# Mutating an antibody Fv against mouse kininogen-1

The target was a cystatin-type domain of mouse kininogen-1, the plasma precursor of bradykinin. The site of interest spanned the end of a helix, neighboring loops and a C-terminal strand.

Target sequence: TDSPDLEPVLKHSIEHFNNNTDHSHLFTLRKVKSAHRQVVAGLNFDITYTIVQTNCSKERFPSLHGDCVALPNGDDGECRGNLFMDINNKIANFSQSCTLYSGD

Starting antibody Fv: VH: QVQLVQSGAEVKKPGSSVKVSCKASGGTFGGVSYSWVRQAPGQGLEYLGYIIPAFNILRYNQKFKGRVTITADKSTSTAYMELSSLRSEDTAVYYCARRPSPDHKDGPFAYWGQGTMVTVSS VL: DVVMTQSPLSLPVTLGQPASISCRSSQSLEDPEGNLYLYWFQQRPGQSPRRLIYKLSNRDSGVPDRFSGSGSGTDFTLKISRVEAEDVGVYYCMQESHSPPTFGQGTKLEIK

Folding the sequences together gives this model.
Amino acid sequence: TDSPDLEPVLKHSIEHFNNNTDHSHLFTLRKVKSAHRQVVAGLNFDITYTIVQTNCSKERFPSLHGDCVALPNGDDGECRGNLFMDINNKIANFSQSCTLYSGD
Amino acid sequence: QVQLVQSGAEVKKPGSSVKVSCKASGGTFGGVSYSWVRQAPGQGLEYLGYIIPAFNILRYNQKFKGRVTITADKSTSTAYMELSSLRSEDTAVYYCARRPSPDHKDGPFAYWGQGTMVTVSS
Amino acid sequence: DVVMTQSPLSLPVTLGQPASISCRSSQSLEDPEGNLYLYWFQQRPGQSPRRLIYKLSNRDSGVPDRFSGSGSGTDFTLKISRVEAEDVGVYYCMQESHSPPTFGQGTKLEIK
Repeated sequence: TDSPDLEPVLKHSIEHFNNNTDHSHLFTLRKVKSAHRQVVAGLNFDITYTIVQTNCSKERFPSLHGDCVALPNGDDGECRGNLFMDINNKIANFSQSCTLYSGD
Repeated sequence: QVQLVQSGAEVKKPGSSVKVSCKASGGTFGGVSYSWVRQAPGQGLEYLGYIIPAFNILRYNQKFKGRVTITADKSTSTAYMELSSLRSEDTAVYYCARRPSPDHKDGPFAYWGQGTMVTVSS
Repeated sequence: DVVMTQSPLSLPVTLGQPASISCRSSQSLEDPEGNLYLYWFQQRPGQSPRRLIYKLSNRDSGVPDRFSGSGSGTDFTLKISRVEAEDVGVYYCMQESHSPPTFGQGTKLEIK
């Protein structure tokens, strides 16, 4: 879970979630639960990770920045992603499935 | 113009499951959230969760953790909500509802289905 | 969960007179930018809910201008300037500022 190849993949994954949810706030990575990679003229990834709602609203912030902090009572989520990163570090065949949990 | 048509009323025994369908027409299906809300007889509205079918993004109210499953079938423009381990307290009208657009500025629950009565009794 | 408390629970009104429905939240609904994610719904007898007001004070398309929403912090009001027979039903407030979205218990408006 500490592979340097994983950082751009996770960044892409979080940006994809934030761009495609109709939630009013941006989410950030909380934890990588598992990551599997396979070398096939590039890297196939199968990643399970968690995300958390931040205090940054999409109306004010188009993307995450360093002052966005997790909200203790905001939505949490778990995501699974599959993707290919080619030898030029371009992401292809990206898929993502996320489930958010609200309330306590 | 947007229409949400739900499946018919159901009578269920405690411990069983129910799956309610919500067929959408009059707009694009996959890029907006389809939400589920229920109303027990005589009172209140309660949020269950949603799906954004194009992106397979789900949201669940934690109160129903493990009992609610929300799915969608893009080929038929239909969202589904399944509630398992039914109790008498789950007797309610179940509604699907939709946002007007993917834009977060318009807010949720703009269009509503007609409702599906689910009665749980022995 | 944020509790939304409506008053009154029953509101008999004479046709042509104003009506006012109060909604109070257990936590502030303002975000740091001052946005208020408060909504009002109308449910006529035997029908599905219909959204009237989104984000505090914005009327949905087709909603008469006799309906208005206002408020700040934890205190919110739906006003009907002149009640008509078609306004009979139950009115709900809802918040989306905190997760999960939660609804008030409803206010039944009746013509007396």

Numbering runs sequentially along each chain and follows no antibody scheme. Nothing was measured: the structures were computed, and each effect on binding was judged from a prediction of the interface. Each mutant was built from and compared with the best design so far, called the reference.

## Heavy-chain Arg59→Phe + light-chain Glu96→Lys

These positions lay in CDR-H2 and CDR-L3. Their original contacts were unknown because the starting Fv could not be placed reliably on the target. Predicted affinity rose sharply, and the mutant became the reference.

Heavy-chain Phe59 nestled against target His23, Asp75, Leu100, Tyr101 and Ser102, while light-chain Lys96 hydrogen-bonded to the backbone of target Asp22. A ring plausibly suited that broad patch, and lysine may have relieved repulsion near the aspartate, but neither mutation was tested alone.

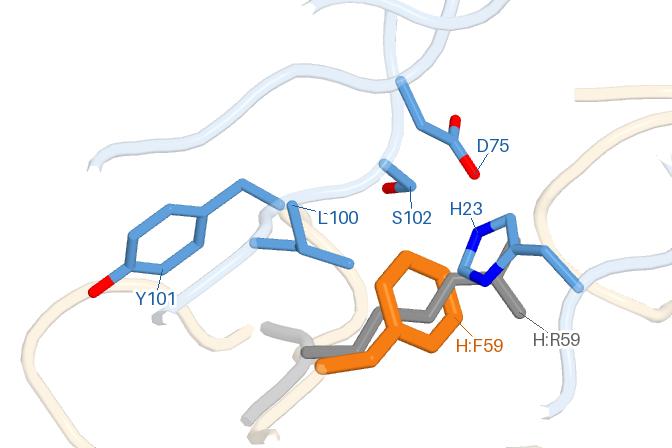
Heavy-chain Arg59→Phe, with the old side chain gray, the new one orange, and target His23, Asp75, Leu100, Tyr101 and Ser102 blue. Each close-up shows one of several predicted models, with close polar atoms joined by dashes; a bond that most other predictions lack is treated as absent in the text.

## Heavy-chain Phe55→Tyr + heavy-chain Leu58→Ile + light-chain Glu33→Asp

In CDR-H2, Phe55 had touched target Asn20, while Leu58 touched target Thr99 and shared backbone hydrogen bonds with Cys98 and Leu100. In CDR-L1, Glu33 had formed a salt bridge with target Arg60. The combination was predicted to be neutral and was set aside.

Heavy-chain Tyr55 hydrogen-bonded to target Asn20, and light-chain Asp33 to target Ser57. The backbone bonds survived, but the salt bridge and Thr99 contact did not, so gains and losses may have cancelled.

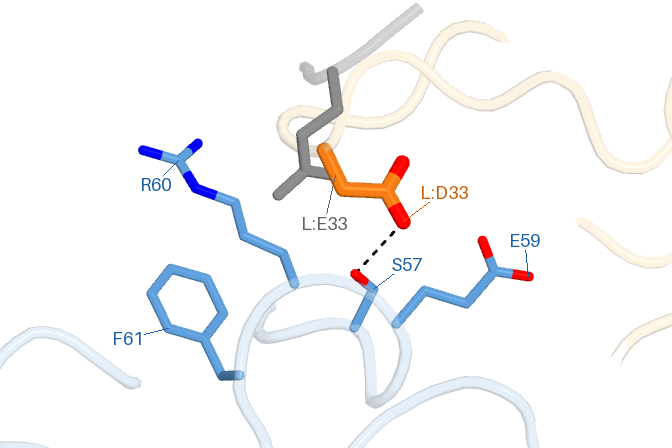
Light-chain Glu33→Asp beside target Ser57, Glu59, Arg60 and Phe61.

## Heavy-chain Phe55→Tyr + light-chain Ser97→Leu

Heavy-chain Phe55 had rested on target Asn20, and Ser97 in CDR-L3 had no lasting partner. Predicted affinity hardly moved, so the reference stood.

The tyrosine hydrogen-bonded to target Asn20 and the leucine's backbone to target Ser24. Such bonds often gain little because they replace bonds to water.

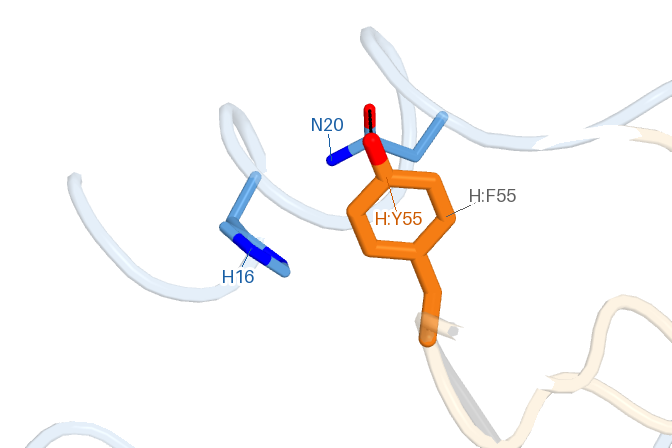
Heavy-chain Phe55→Tyr beside target His16 and Asn20.

## Heavy-chain Phe59→Leu

The phenylalanine had spanned target His23, Asp75 and Leu100 through Ser102. This mutant was a poorer predicted binder and was discarded.

Leucine reached only target Leu100, and heavy-chain Ser33 and Tyr50 lost their packing against target Asp22. Hydrophobicity alone seemed insufficient here: the patch probably needed the breadth of a flat ring.

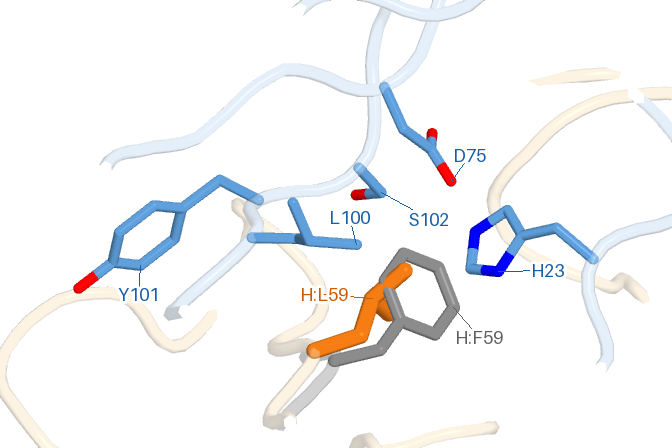
Heavy-chain Phe59→Leu among target His23, Asp75, Leu100, Tyr101 and Ser102.

## Heavy-chain Leu58→Ile + light-chain Glu33→Asp + light-chain Ser97→Leu

Heavy-chain Leu58 had paired with the target strand, light-chain Glu33 had bridged to target Arg60, and light-chain Ser97 had lacked a steady contact. Together the mutations were predicted to be beneficial, giving a new reference.

The strand pairing and salt bridge persisted. Light-chain Leu97 now lay against target His25, light-chain Tyr37 met target Glu59, and light-chain Lys96 bridged to target Asp22. A closer light-chain fit may explain the gain, although each mutation had already appeared in a neutral combination and none could be credited alone.

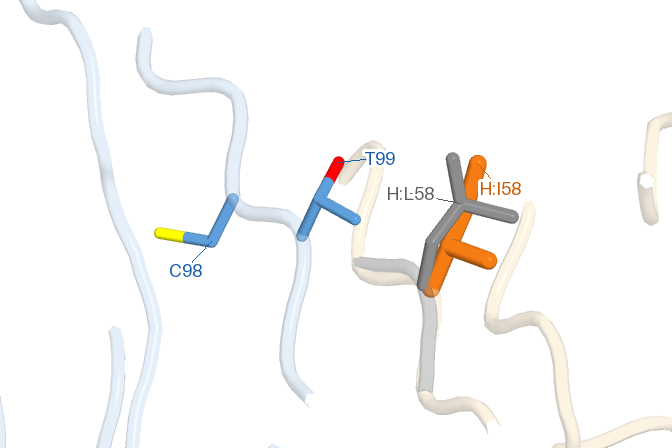
Heavy-chain Leu58→Ile alongside target Cys98 and Thr99.

## Heavy-chain Ile52→Tyr + heavy-chain Ile58→Asn

Within CDR-H2, Ile52 had touched target Thr21 and Asp22, and Ile58 had paired with the backbone of target Cys98 and Leu100. Predicted affinity fell steeply, and both mutations were dropped.

No reliable pose remained to inspect. Tyrosine may have crowded the target loop, or asparagine, which favors strands less than isoleucine does, may have disturbed the pairing.

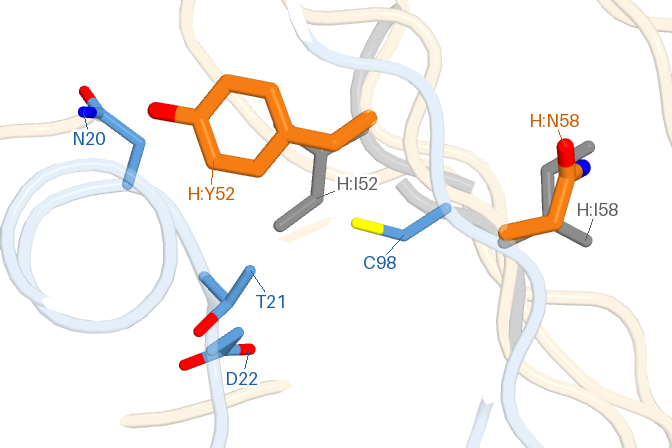
Heavy-chain Ile52→Tyr + Ile58→Asn near target Asn20, Thr21, Asp22 and Cys98.

## Heavy-chain Phe59→Arg + heavy-chain Arg99→Asp + heavy-chain His104→Arg

Heavy-chain Phe59 had covered the patch around target Leu100. In CDR-H3, Arg99 had formed a salt bridge with target Asp22, and His104 had touched target Glu59. The result was a far poorer predicted binder, leaving the reference unchanged.

The Fv could no longer be placed with confidence. Losing the ring and putting an acid opposite target Asp22 were both plausible causes.

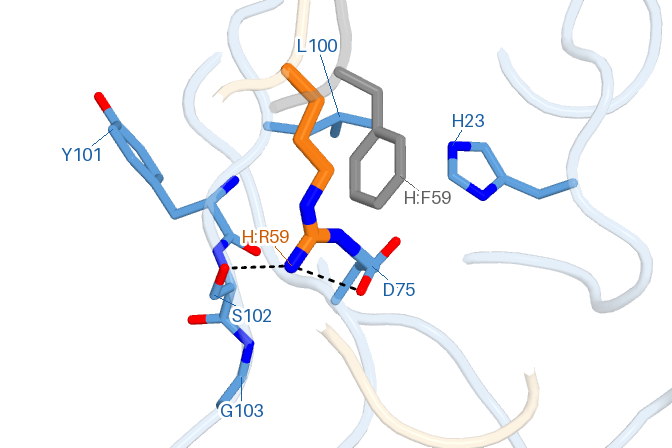
Heavy-chain Phe59→Arg with target His23, Asp75 and Leu100 through Gly103.

## Heavy-chain Phe55→Tyr

In the current reference, this phenylalanine had contacted His16 and Asn20 on the target helix. The mutation was predicted to be neutral and was not kept.

Tyrosine preserved both contacts and added a hydrogen bond to Asn20, while light-chain Lys96 lost its salt bridge to target Asp22. Either ring appeared acceptable.

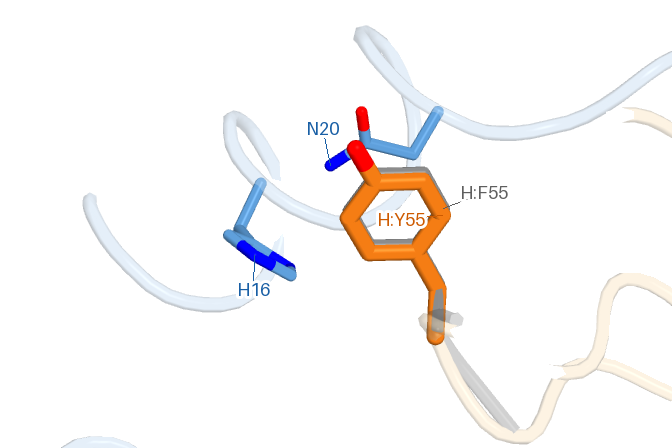
Heavy-chain Phe55→Tyr with target His16 and Asn20.

## Heavy-chain Phe55→Tyr + light-chain Leu38→Arg

Heavy-chain Phe55 had lain against target His16 and Asn20, whereas Leu38 in CDR-L1 had no steady target contact. Predicted affinity rose slightly, and the pair entered the reference.

The tyrosine touched target Asn20, but the arginine found no lasting partner. Light-chain Asp33 gained a hydrogen bond to target Ser57, while light-chain salt bridges to target Arg60 and Asp22 disappeared. Because tyrosine alone had been neutral, the arginine probably contributed, though the contacts did not show how.

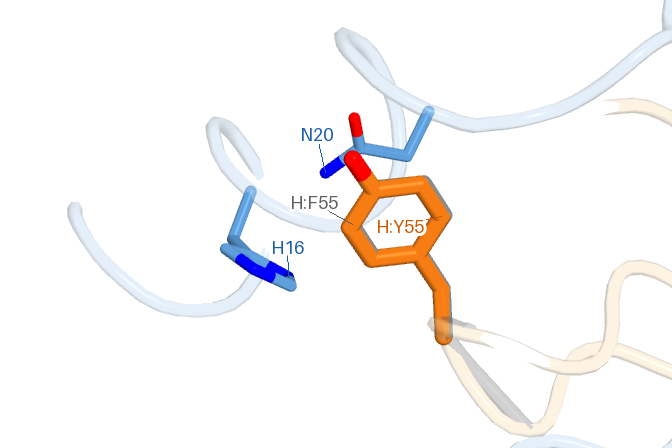
Heavy-chain Phe55→Tyr next to target His16 and Asn20.

## Heavy-chain Gly31→Lys + light-chain Glu30→Val

Neither Gly31 in CDR-H1 nor Glu30 in CDR-L1 had consistently touched the target. Predicted affinity stayed about level, and the reference was retained.

The replacements also lacked steady contacts. Elsewhere, heavy-chain Lys105 gained a salt bridge to target Glu59, perhaps offset by lost contacts with target Asp22, Arg60 and Asp104.

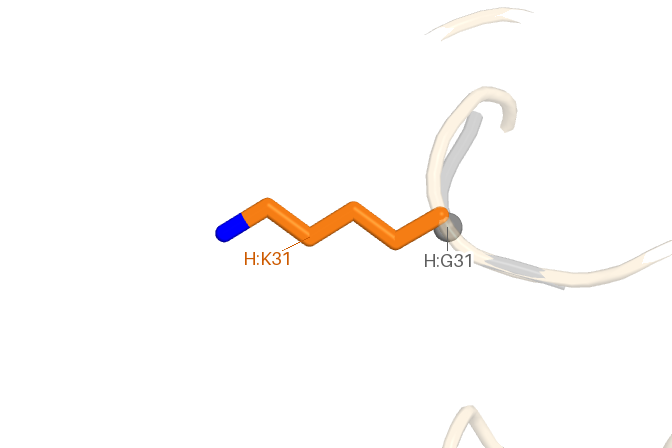
Heavy-chain Gly31→Lys, with no target residue close enough to draw.

## Heavy-chain Gly31→Lys + heavy-chain Pro53→Gln

Like heavy-chain Gly31, Pro53 in CDR-H2 had no regular target partner. This mutant was a slightly better predicted binder and became the reference.

Neither new side chain engaged the target, leaving the gain unexplained by contacts. Replacing glycine or proline changes backbone flexibility, so an indirect effect on loop shape was possible.

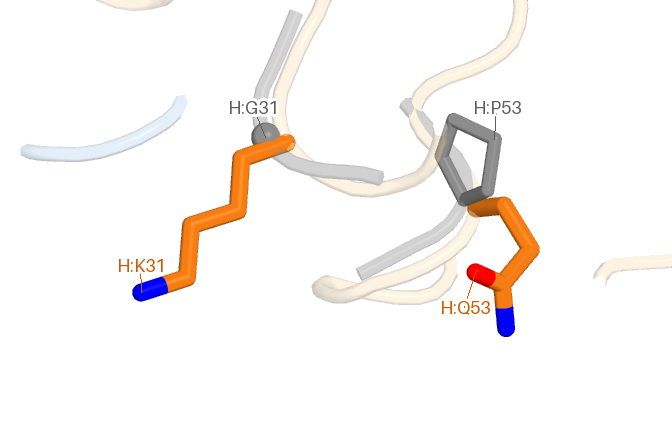
Heavy-chain Gly31→Lys + Pro53→Gln, with no target residue near enough to show.

## Light-chain Gly34→Val

This CDR-L1 glycine had made no persistent contact with the target. Predicted affinity rose, and valine was carried forward.

Valine packed against target Glu59 and Arg60, and light-chain Asp31 gained a salt bridge to that arginine. Long charged side chains have nonpolar stems, which probably offered a surface for a small hydrophobic group.

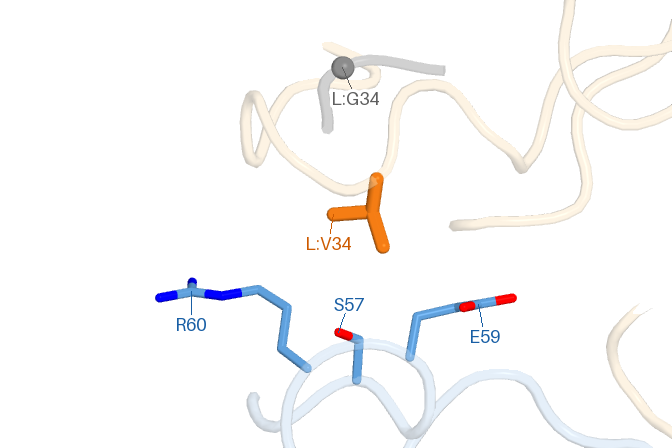
Light-chain Gly34→Val near target Ser57, Glu59 and Arg60, with the old binder laid onto the new pose.

## Heavy-chain Tyr50→Trp

This CDR-H2 tyrosine had hydrogen-bonded to target Thr21, His23 and the backbone of Asp22, besides packing against that loop. The mutation was predicted to be deleterious, so tyrosine stayed.

Tryptophan touched target Asp22, His23 and Leu100 but made none of those hydrogen bonds, and heavy-chain Ile57 lost contact with target Asn20 and Thr21. A larger ring apparently could not replace a well-placed hydroxyl.

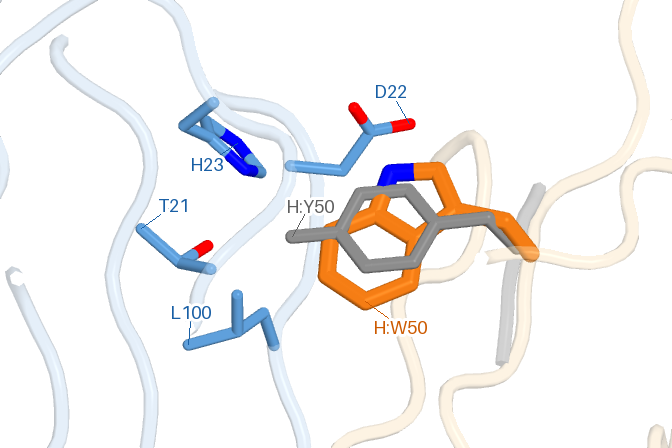
Heavy-chain Tyr50→Trp among target Thr21, Asp22, His23 and Leu100.

## Heavy-chain Asn56→Ile + heavy-chain Phe59→Arg + heavy-chain Arg99→Thr

Asn56 in CDR-H2 had touched target Ser97 and paired with the backbone of Cys98. Heavy-chain Phe59 had covered the patch around target Leu100, and heavy-chain Arg99 had bridged to target Asp22. A large fall in predicted affinity ruled the mutant out.

Isoleucine kept the asparagine's contacts. The new arginine bridged to target Asp75 but missed Tyr101 and Ser102. Threonine only grazed target Asp22, which also lost hydrogen bonds from heavy-chain Ser33 and Tyr50. These losses suggested heavy-chain positions 59 and 99 as causes, without separating them.

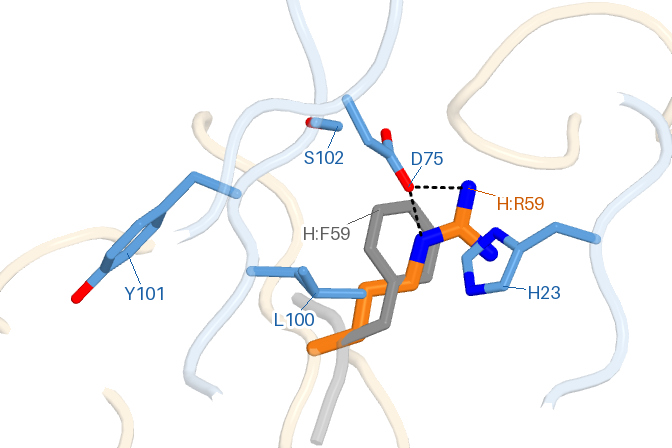
Heavy-chain Phe59→Arg among target His23, Asp75, Leu100, Tyr101 and Ser102.

## Heavy-chain Asn56→Gln

The asparagine had sat against target Ser97, with a backbone hydrogen bond to target Cys98. Lengthening it was predicted to be neutral, and the reference held.

Glutamine preserved both interactions, probably because backbone pairing depended little on this side chain.

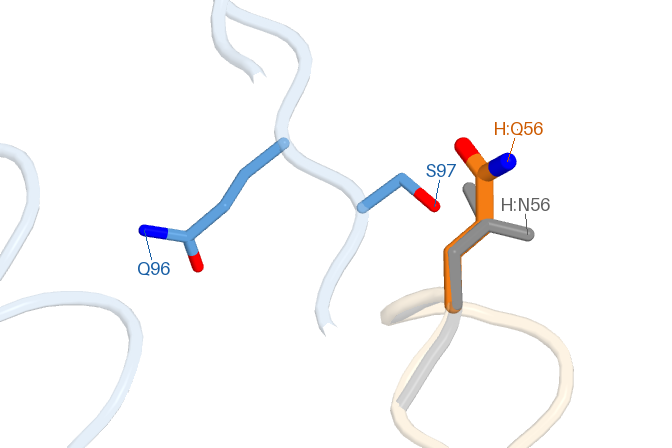
Heavy-chain Asn56→Gln beside target Gln96 and Ser97.

## The resulting design and the target's preferences

The best design overall was the reference established by light-chain Gly34→Val, a far better predicted binder than the start. It carried heavy-chain Gly31→Lys + Pro53→Gln + Phe55→Tyr + Leu58→Ile + Arg59→Phe and light-chain Glu33→Asp + Gly34→Val + Leu38→Arg + Glu96→Lys + Ser97→Leu.

Final sequence: VH: QVQLVQSGAEVKKPGSSVKVSCKASGGTFGKVSYSWVRQAPGQGLEYLGYIIQAYNIIFYNQKFKGRVTITADKSTSTAYMELSSLRSEDTAVYYCARRPSPDHKDGPFAYWGQGTMVTVSS VL: DVVMTQSPLSLPVTLGQPASISCRSSQSLEDPDVNLYRYWFQQRPGQSPRRLIYKLSNRDSGVPDRFSGSGSGTDFTLKISRVEAEDVGVYYCMQKLHSPPTFGQGTKLEIK

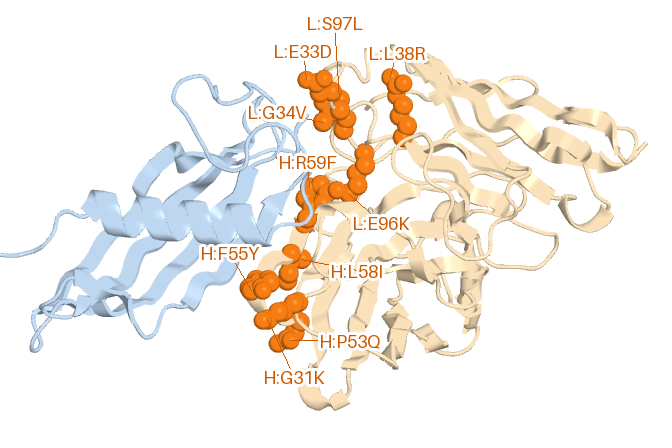
The whole final complex, with the target pale blue, the binder pale orange and side chains that differ from the start as orange spheres.

The predictions favored a binder whose heavy-chain positions 56, 58 and 60 paired backbone to backbone with target Cys98, Leu100 and Ser102. Along that stretch, heavy-chain position 56 accepted asparagine or glutamine, 58 accepted leucine or isoleucine, and 59 preferred phenylalanine's broad ring.

Around target Asp22, the favored designs supplied hydrogen-bond donors and positive charge through heavy-chain Ser33, Tyr50 and Arg99 and light-chain Lys96. Nonpolar light-chain Val34 suited target Glu59 and Arg60, with light-chain Lys55 and Asp31 matching their charges, and light-chain Leu97 covered target His25. Either phenylalanine or tyrosine served at heavy-chain position 55.

On the heavy chain, the predictions argued against leucine at 59, tryptophan at 50, tyrosine at 52 combined with asparagine at 58, and giving up Phe59 and Arg99 together.